The target is a cellulose binding domain-containing protein from Micromonospora. The binder was an antibody Fv, numbered here sequentially along each chain rather than by an antibody scheme.

Target sequence: MVARYETDSSRLFGYTGEIVVGNPGDAPVADWAVVVTLAEGTTVDDVDGANWRQDGRAITFTGAAVAAGGSRTISFDVRDSRPKAREPESCTIGGQPCAGL

Starting design: VH: EVKLEESGAELVRPGASVTLSCAASGYTFTDYMMHWVKQPPVGGLEWIGTLDPETGATAYNQNFKGRATLTADKSSSTAYMELRSLTSEDSAVYYCTRIFLGADDTPSPLGMAYWGQGTSVTVSS VL: DIQMTQSPSSLSASLGGKVTITCQSSQDVKKYVGWYQHKPGKGPRLLIHYASNLEPDIPSRFSGSGSGRDYSFSISNLEPEDTATYYCLQLYGDIFTFGAGTKLELK

The site combined strand residues, including Thr43, Asp45 and Arg79, with loops carrying Leu12, Phe13 and the stretch from Ser81 to Lys84. Initially, both binder chains surrounded target Phe13, while the light chain also reached Asp45 and Arg79. All structures and binding effects were computed, and none was measured. Each variant was built on and compared with the parent, meaning the best design up to that point.

## Variant 1: positions in CDR-H2 and CDR-L3

The mutations were heavy Thr50Asp, light Tyr92Leu and light Asp94Leu. Thr50 had rested against target Phe13, Asp94 against Leu12 and Phe13, and Tyr92 had grazed Asp45 and Arg79. The predicted interaction lost a great deal of strength against the parent. No reliable pose emerged. A charge beside Phe13 may have been costly, but the three effects could not be separated.

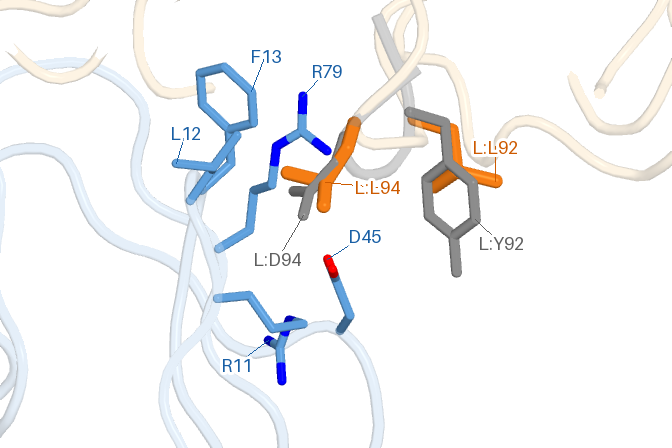
Light Asp94Leu and Tyr92Leu are laid onto the earlier pose near target Leu12, Phe13, Asp45 and Arg79, with old side chains gray, new ones orange and target residues blue. The close-ups each come from a single predicted structure, whose polar contacts are dashed; the text counts only contacts that most of the models share.

## Variant 2: heavy 57, light 91 and 96

Heavy Ala57Leu was combined with light Leu91Met and Phe96Tyr. Ala57 had brushed target Leu12, the Leu91 backbone had hydrogen-bonded to Arg79, and Phe96 had lain against Phe13. In the prediction, the set seemed to hurt binding. The pose was uncertain, leaving it a guess whether the added tyrosine hydroxyl fitted poorly beside Phe13.

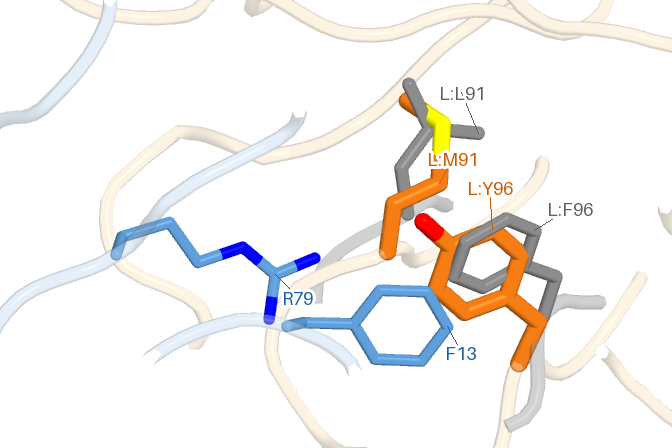
Light Phe96Tyr and Leu91Met are shown with target Phe13 and Arg79.

## Variant 3: heavy 33 and 100, light 32

This variant carried heavy Met33Asp, heavy Phe100Arg and light Tyr32Pro. Met33 had covered target Leu12 and Phe13, while Phe100 had no stable contact. Tyr32 had hydrogen-bonded to Asp45 and leaned on it and Arg79. Predicted binding went down, and the complex could not be placed with confidence. Replacing two contacting side chains at once was a plausible cause.

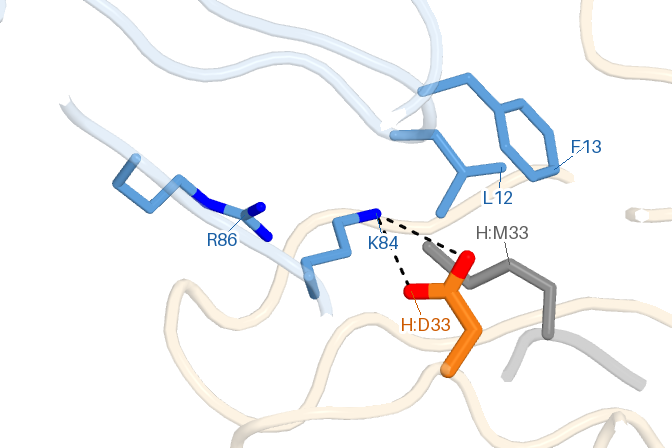
Heavy Met33Asp is shown with target Leu12, Phe13, Lys84 and Arg86.

## Variant 4: heavy 52

Heavy Asp52Asn changed a CDR-H2 residue that had only skimmed target Leu12. The predicted interaction gained greatly in strength, and this variant became the parent. Asn52 sat against target Pro83 and hydrogen-bonded to its backbone. Heavy Pro53 and Glu54 also settled onto Pro83, and light Tyr32 gained a hydrogen bond to Thr43. Proline's backbone offers a carbonyl but no NH, so its partner must be a donor. Asparagine's amide can donate where a charged aspartate cannot, which probably explained the gain from so small a change in shape.

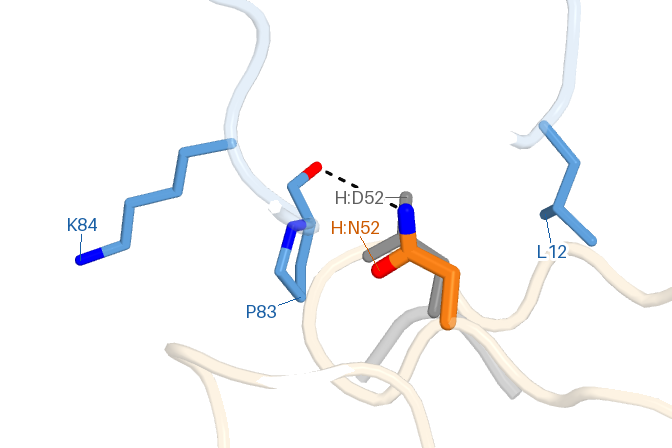
Heavy Asp52Asn is shown with target Leu12, Pro83 and Lys84.

## Variant 5: heavy 52

Heavy Asn52Phe put an aromatic ring in place of the amide bonded to target Pro83. The mutation seemed to hurt modelled binding severely. Phe52 still touched Pro83, but without the hydrogen bond. Heavy Pro53 and Glu54 came away from Pro83, and heavy Thr50 from Phe13. The ring apparently could not replace the polar link and may have crowded the loop.

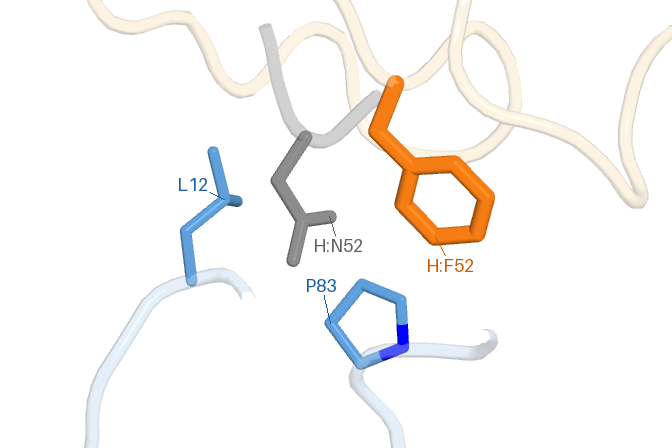
Heavy Asn52Phe is shown with target Leu12 and Pro83.

## Variant 6: heavy 57

Heavy Ala57Leu, now alone, enlarged a residue at the fringe of target Leu12. Computed binding stayed about where it was, and the parent was kept. Leucine made no closer contact than alanine had, while heavy Leu101 lost its backbone hydrogen bond to Arg79 and its contact with Ser81. The near tie suggested that variant 2 had suffered mainly from its light-chain mutations.

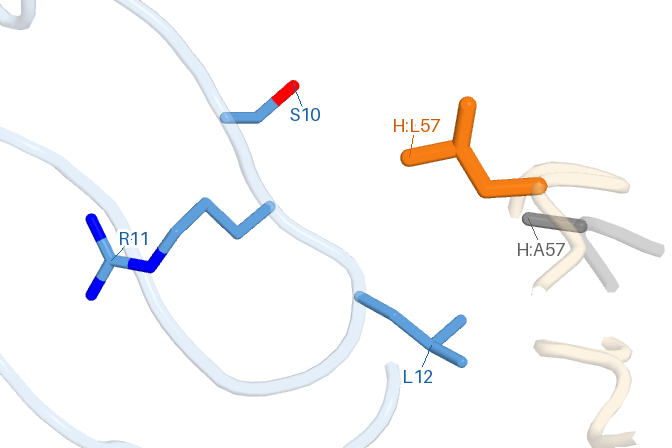
Heavy Ala57Leu is shown with target Ser10, Arg11 and Leu12.

## Variant 7: heavy 30

Heavy Thr30Val removed a hydroxyl from a CDR-H1 residue that had grazed target Pro83 and Lys84. The predicted interaction roughly kept the strength of the parent, which stayed in place. Val30 only brushed Pro83. Heavy Leu101 again lost its links to Arg79 and Ser81, and light Tyr32 its bond to Thr43, suggesting that these contacts contributed little.

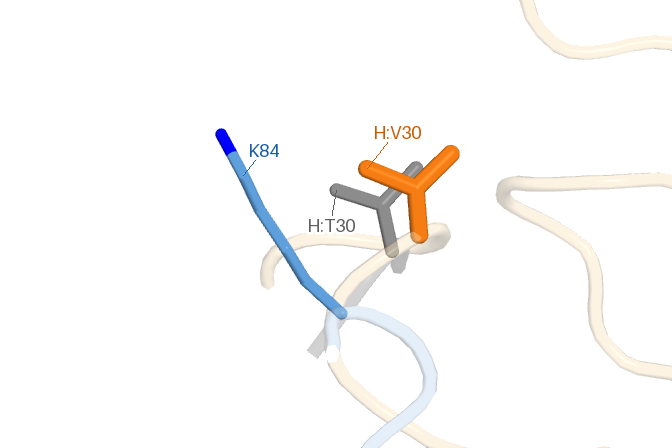
Heavy Thr30Val is shown with target Lys84.

## Variant 8: light 94

Light Asp94Ser shortened a CDR-L3 residue that, in this parent, lay against target Leu12 and Phe13 and hydrogen-bonded to their backbone. The mutation seemed to hurt predicted binding. Serine hardly reached either residue. Light Tyr32 also let go of Asp45, and the backbone bond to Arg79 from heavy Leu101 disappeared as one from light Tyr92 formed. Aspartate probably had the reach and acceptor atoms to engage the loop's backbone NH groups, despite the hydrophobic side chains nearby.

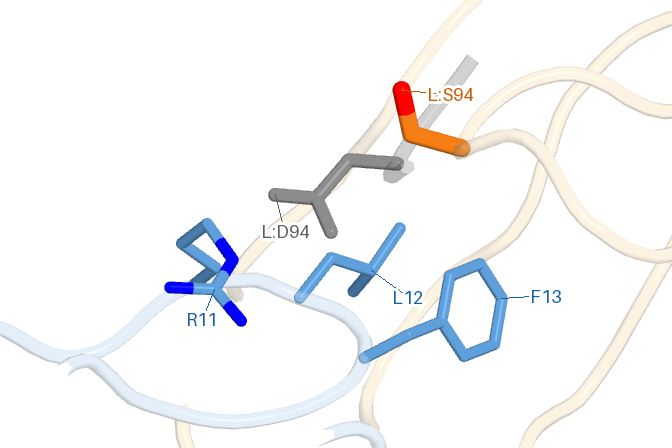
Light Asp94Ser is shown with target Arg11, Leu12 and Phe13.

## Variant 9: heavy 55, light 91 and 92

Heavy Thr55Asn was combined with light Leu91Ala and Tyr92Lys. Thr55 had skimmed target Pro83, Leu91 had bonded to Arg79 through its backbone, and Tyr92 had lightly touched Asp45 and Arg79. Predicted binding went up, and all three mutations passed into the new parent. Ala91 kept the backbone bond, Lys92 only grazed Arg79, and Asn55 had no lasting contact. Heavy Leu101 left Phe13 and Ser81. These contacts did not explain the gain, and no single mutation could be credited.

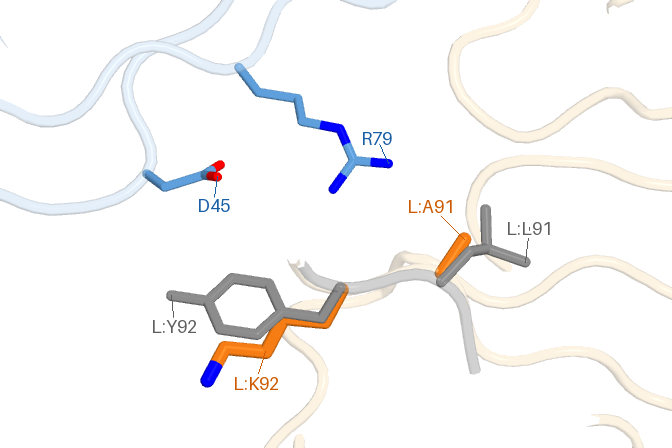
Light Leu91Ala and Tyr92Lys are shown with target Asp45 and Arg79.

## Variant 10: heavy 54, light 93 and 96

The mutations were heavy Glu54Arg, light Gly93Arg and light Phe96Gly. Glu54 had rested on target Pro83 and Lys84, the Gly93 backbone had bonded to Arg79, and Phe96 had flanked Phe13. The modelled interaction lost much strength against the parent, with no dependable pose. Positive charges near Lys84 and Arg79, or the missing ring beside Phe13, could each have been responsible.

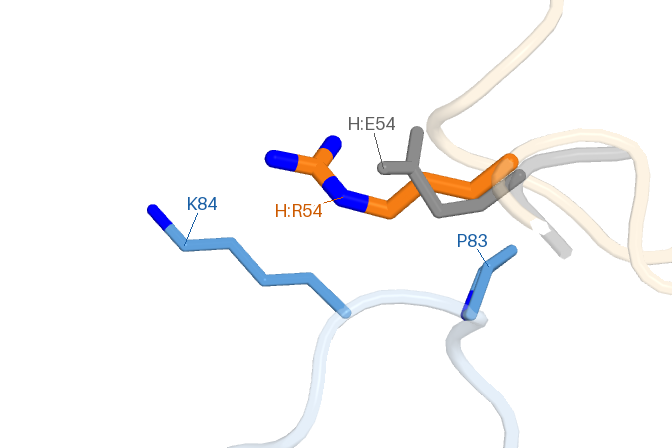
Heavy Glu54Arg is shown with target Pro83 and Lys84.

## Variant 11: heavy 110

Heavy Leu110Ala trimmed a CDR-H3 residue with no consistent target contact. It seemed neutral for predicted binding and was not carried forward. Ala110 also stayed off the target. Heavy Asp105 formed salt bridges with Arg82 and Arg86 without a net benefit, perhaps because exposed charge pairs compete with water.

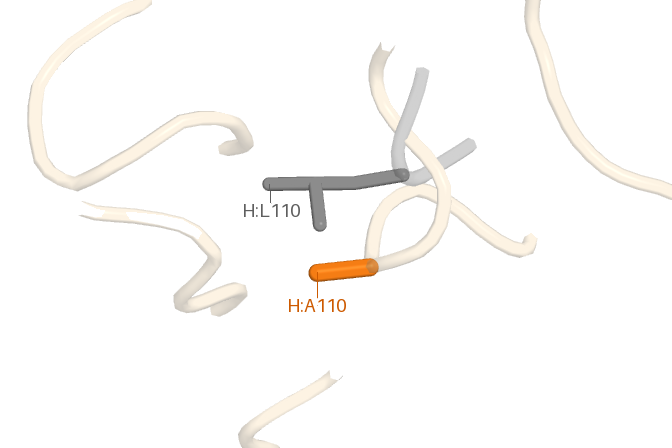
Heavy Leu110Ala is shown with no target residue close enough to draw.

## Variant 12: heavy 52 and 105, light 91

Heavy Asn52Ile and Asp105Leu were joined by light Ala91Pro. Asn52 had bonded to target Pro83 and the Ala91 backbone to Arg79, while Asp105 had no steady partner in the parent. Computed binding went down sharply, and no trustworthy pose resulted. Isoleucine could not supply the side-chain donor for Pro83, and proline may have distorted CDR-L3, though neither was tested alone.

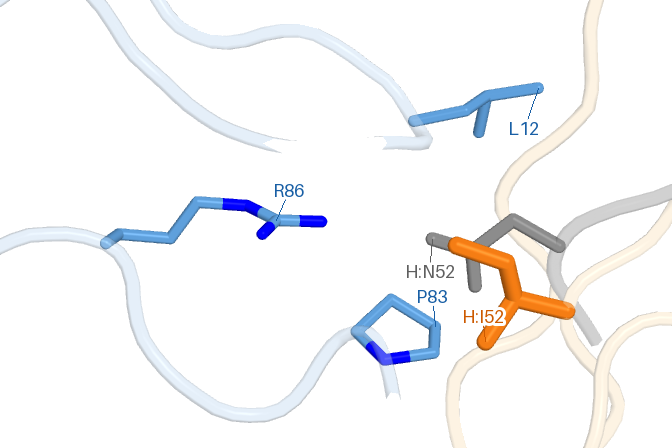
Heavy Asn52Ile is shown with target Leu12, Pro83 and Arg86.

## Variant 13: heavy 33

Heavy Met33Asp, on its own, replaced a side chain that now spanned target Leu12, Phe13 and Pro83. The predicted interaction became far weaker than the parent's. Asp33 retained only Phe13. Heavy His35 gained contact with Phe13, but heavy Pro53 left Pro83 and light Tyr32 lost its bond to Thr43. A short, charged side chain was probably a poor substitute for a long, nonpolar one bridging two target loops.

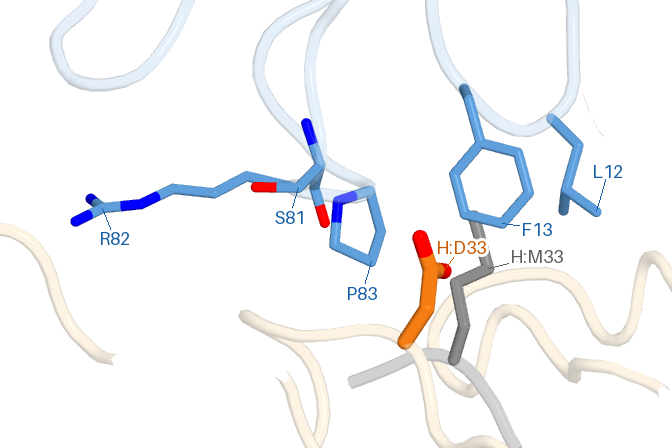
Heavy Met33Asp is shown with target Leu12, Phe13 and Ser81 to Pro83.

## Variant 14: heavy 33, 52 and 108

Heavy Met33Asp was combined with heavy Asn52His and Ser108Asp. Met33 had covered target Leu12, Phe13 and Pro83, Asn52 had bonded to Pro83, and Ser108 had no regular contact. The set seemed to hurt predicted binding badly. Asp33 again reached only Phe13, and Asp108 stayed clear. His52 touched Leu12 and Pro83 without the hydrogen bond, while heavy Pro53 left Pro83 and heavy Glu54 left Lys84. Met33Asp alone had caused a large drop, so histidine's share was unclear.

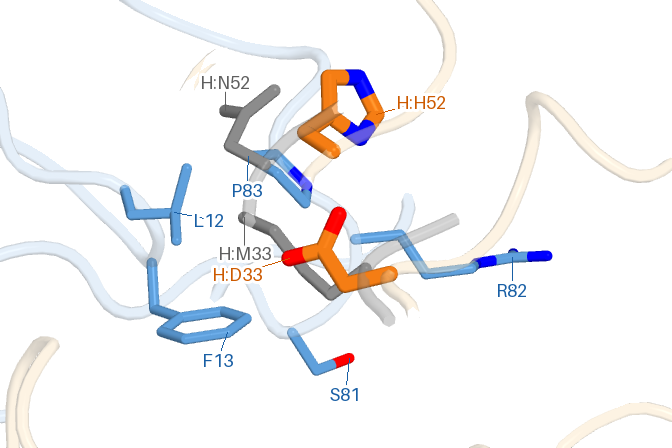
Heavy Met33Asp and Asn52His are shown with target Leu12, Phe13 and Ser81 to Pro83.

## Variant 15: heavy 32 and 33, light 93

This variant carried heavy Tyr32Met, heavy Met33Ile and light Gly93Val. Heavy Tyr32 had leaned on target Arg82, Met33 on Leu12, Phe13 and Pro83, and the Gly93 backbone had bonded to Arg79. Modelled binding fell steeply. Met32 only brushed Arg82 and Pro83, Ile33 missed Leu12, and Val93 lost the Arg79 bond. Light Asp94 also lost its bond to Phe13, although heavy Leu101 reached Arg82. Isoleucine's shorter reach and a CDR-L3 shape that needed glycine were both possible causes.

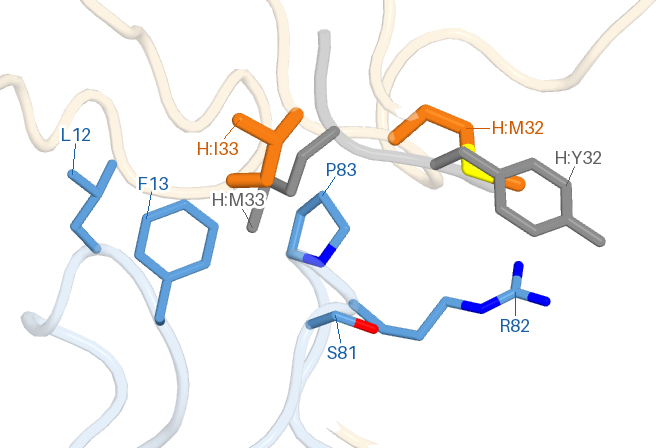
Heavy Met33Ile and Tyr32Met are shown with target Leu12, Phe13 and Ser81 to Pro83.

## Variant 16: heavy 108

Heavy Ser108Leu added bulk at a CDR-H3 position that had not steadily engaged the target. The predicted interaction kept about the same strength, and the parent was retained. Leu108 found no partner, though heavy His35 gained contact with Phe13. The position probably lay too far away for added hydrophobic surface to matter.

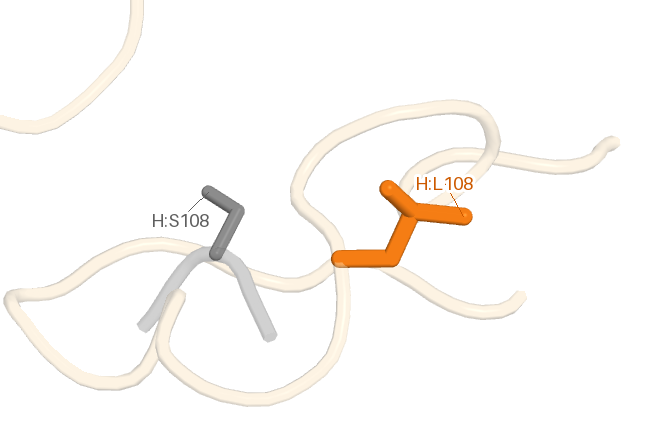
Heavy Ser108Leu is shown with the old binder laid onto the new pose and no target residue near enough to draw.

## Variant 17: heavy 33, light 32 and 93

Heavy Met33Trp came with light Tyr32Gly and Gly93Thr. Met33 had spanned target Leu12, Phe13 and Pro83. Light Tyr32 had hydrogen-bonded to Thr43 and Asp45 and lain against Arg79, to which the Gly93 backbone also bonded. The combination seemed very damaging to predicted binding. Trp33 kept methionine's partners, added Ser81 and Arg82, and bonded to the Leu12 backbone. However, Gly32 lost the target and Thr93 merely grazed Phe13. Heavy Tyr32 left Arg82, and light Asp94 lost its Phe13 bond, as it had alongside Val93. The light-chain losses may have outweighed any benefit from tryptophan, whose own effect remained unknown.

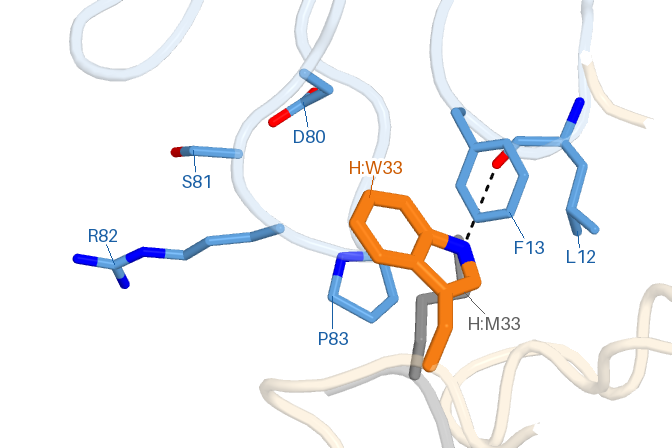
Heavy Met33Trp is shown with target Leu12, Phe13 and Asp80 to Pro83.

## Variant 18: heavy 50 and 52, light 91

The mutations were heavy Thr50Val, heavy Asn52Ile and light Ala91Trp. Thr50 had touched target Leu12 and Phe13, Asn52 had bonded to Pro83, and the Ala91 backbone to Arg79. Predicted binding went down a long way, and the pose was unresolved. Loss of the Asn52 amide fitted the earlier results, but tryptophan's bulk or the missing threonine hydroxyl could also have contributed.

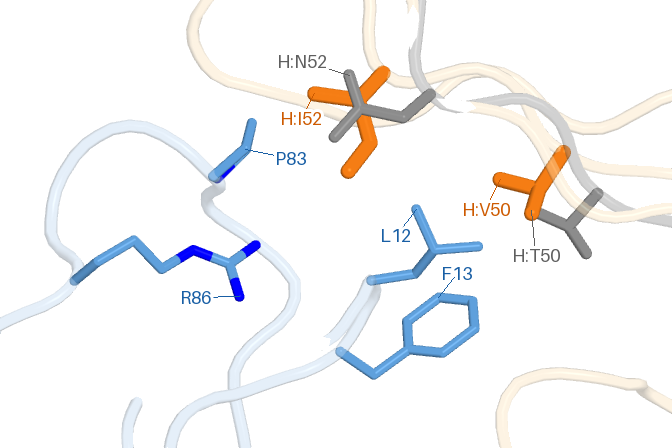
Heavy Asn52Ile and Thr50Val are shown with target Leu12, Phe13, Pro83 and Arg86.

## The resulting design

Variant 9 was the best overall, carrying heavy Asp52Asn and Thr55Asn with light Leu91Ala and Tyr92Lys. It was predicted to bind far better than the starting design, with moderate confidence in its interface.

Final design: VH: EVKLEESGAELVRPGASVTLSCAASGYTFTDYMMHWVKQPPVGGLEWIGTLNPENGATAYNQNFKGRATLTADKSSSTAYMELRSLTSEDSAVYYCTRIFLGADDTPSPLGMAYWGQGTSVTVSS VL: DIQMTQSPSSLSASLGGKVTITCQSSQDVKKYVGWYQHKPGKGPRLLIHYASNLEPDIPSRFSGSGSGRDYSFSISNLEPEDTATYYCLQAKGDIFTFGAGTKLELK

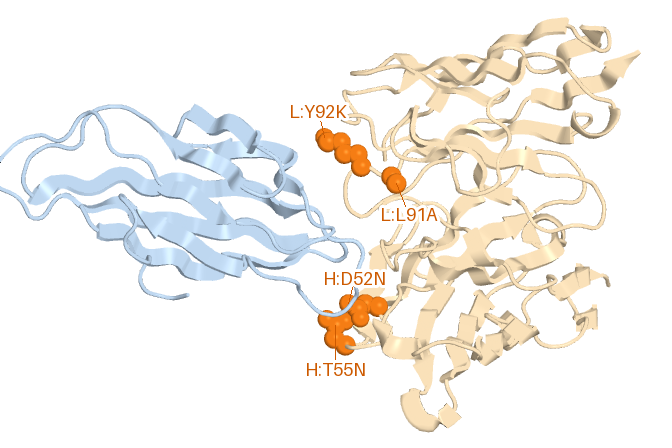
The whole final complex is shown with the target pale blue, the binder pale orange and the side chains that differ from the start as orange spheres.

## What the predictions favored

The clearest preference was for a compact hydrogen-bond donor at heavy 52, where asparagine engaged the backbone of target Pro83. Around it, heavy Pro53 and Glu54 lay against Pro83, heavy Tyr32 met Arg82, and heavy Asp31 formed a salt bridge with Lys84.

At target Leu12 and Phe13, the predictions favored nonpolar cover for the side chains and a polar partner for the backbone. The long, flexible heavy Met33 supplied the cover, with heavy Thr50 and light Phe96 alongside, and light Asp94 accepted the hydrogen bonds. On the strands, light Tyr32 bonded to Thr43 and Asp45, while the backbones of light Ala91 and Gly93 held Arg79. Keeping that tyrosine and glycine looked prudent, although both were only ever changed in combinations.

The substitutions most clearly disfavored were aspartate or phenylalanine at heavy 52, aspartate at heavy 33 and serine at light 94. The changes tried at heavy 30, 57, 108 and 110 offered no predicted advantage. Overall, the predictions favored pairing the target's exposed loop backbone with well-placed donors and acceptors while keeping its hydrophobic side chains covered.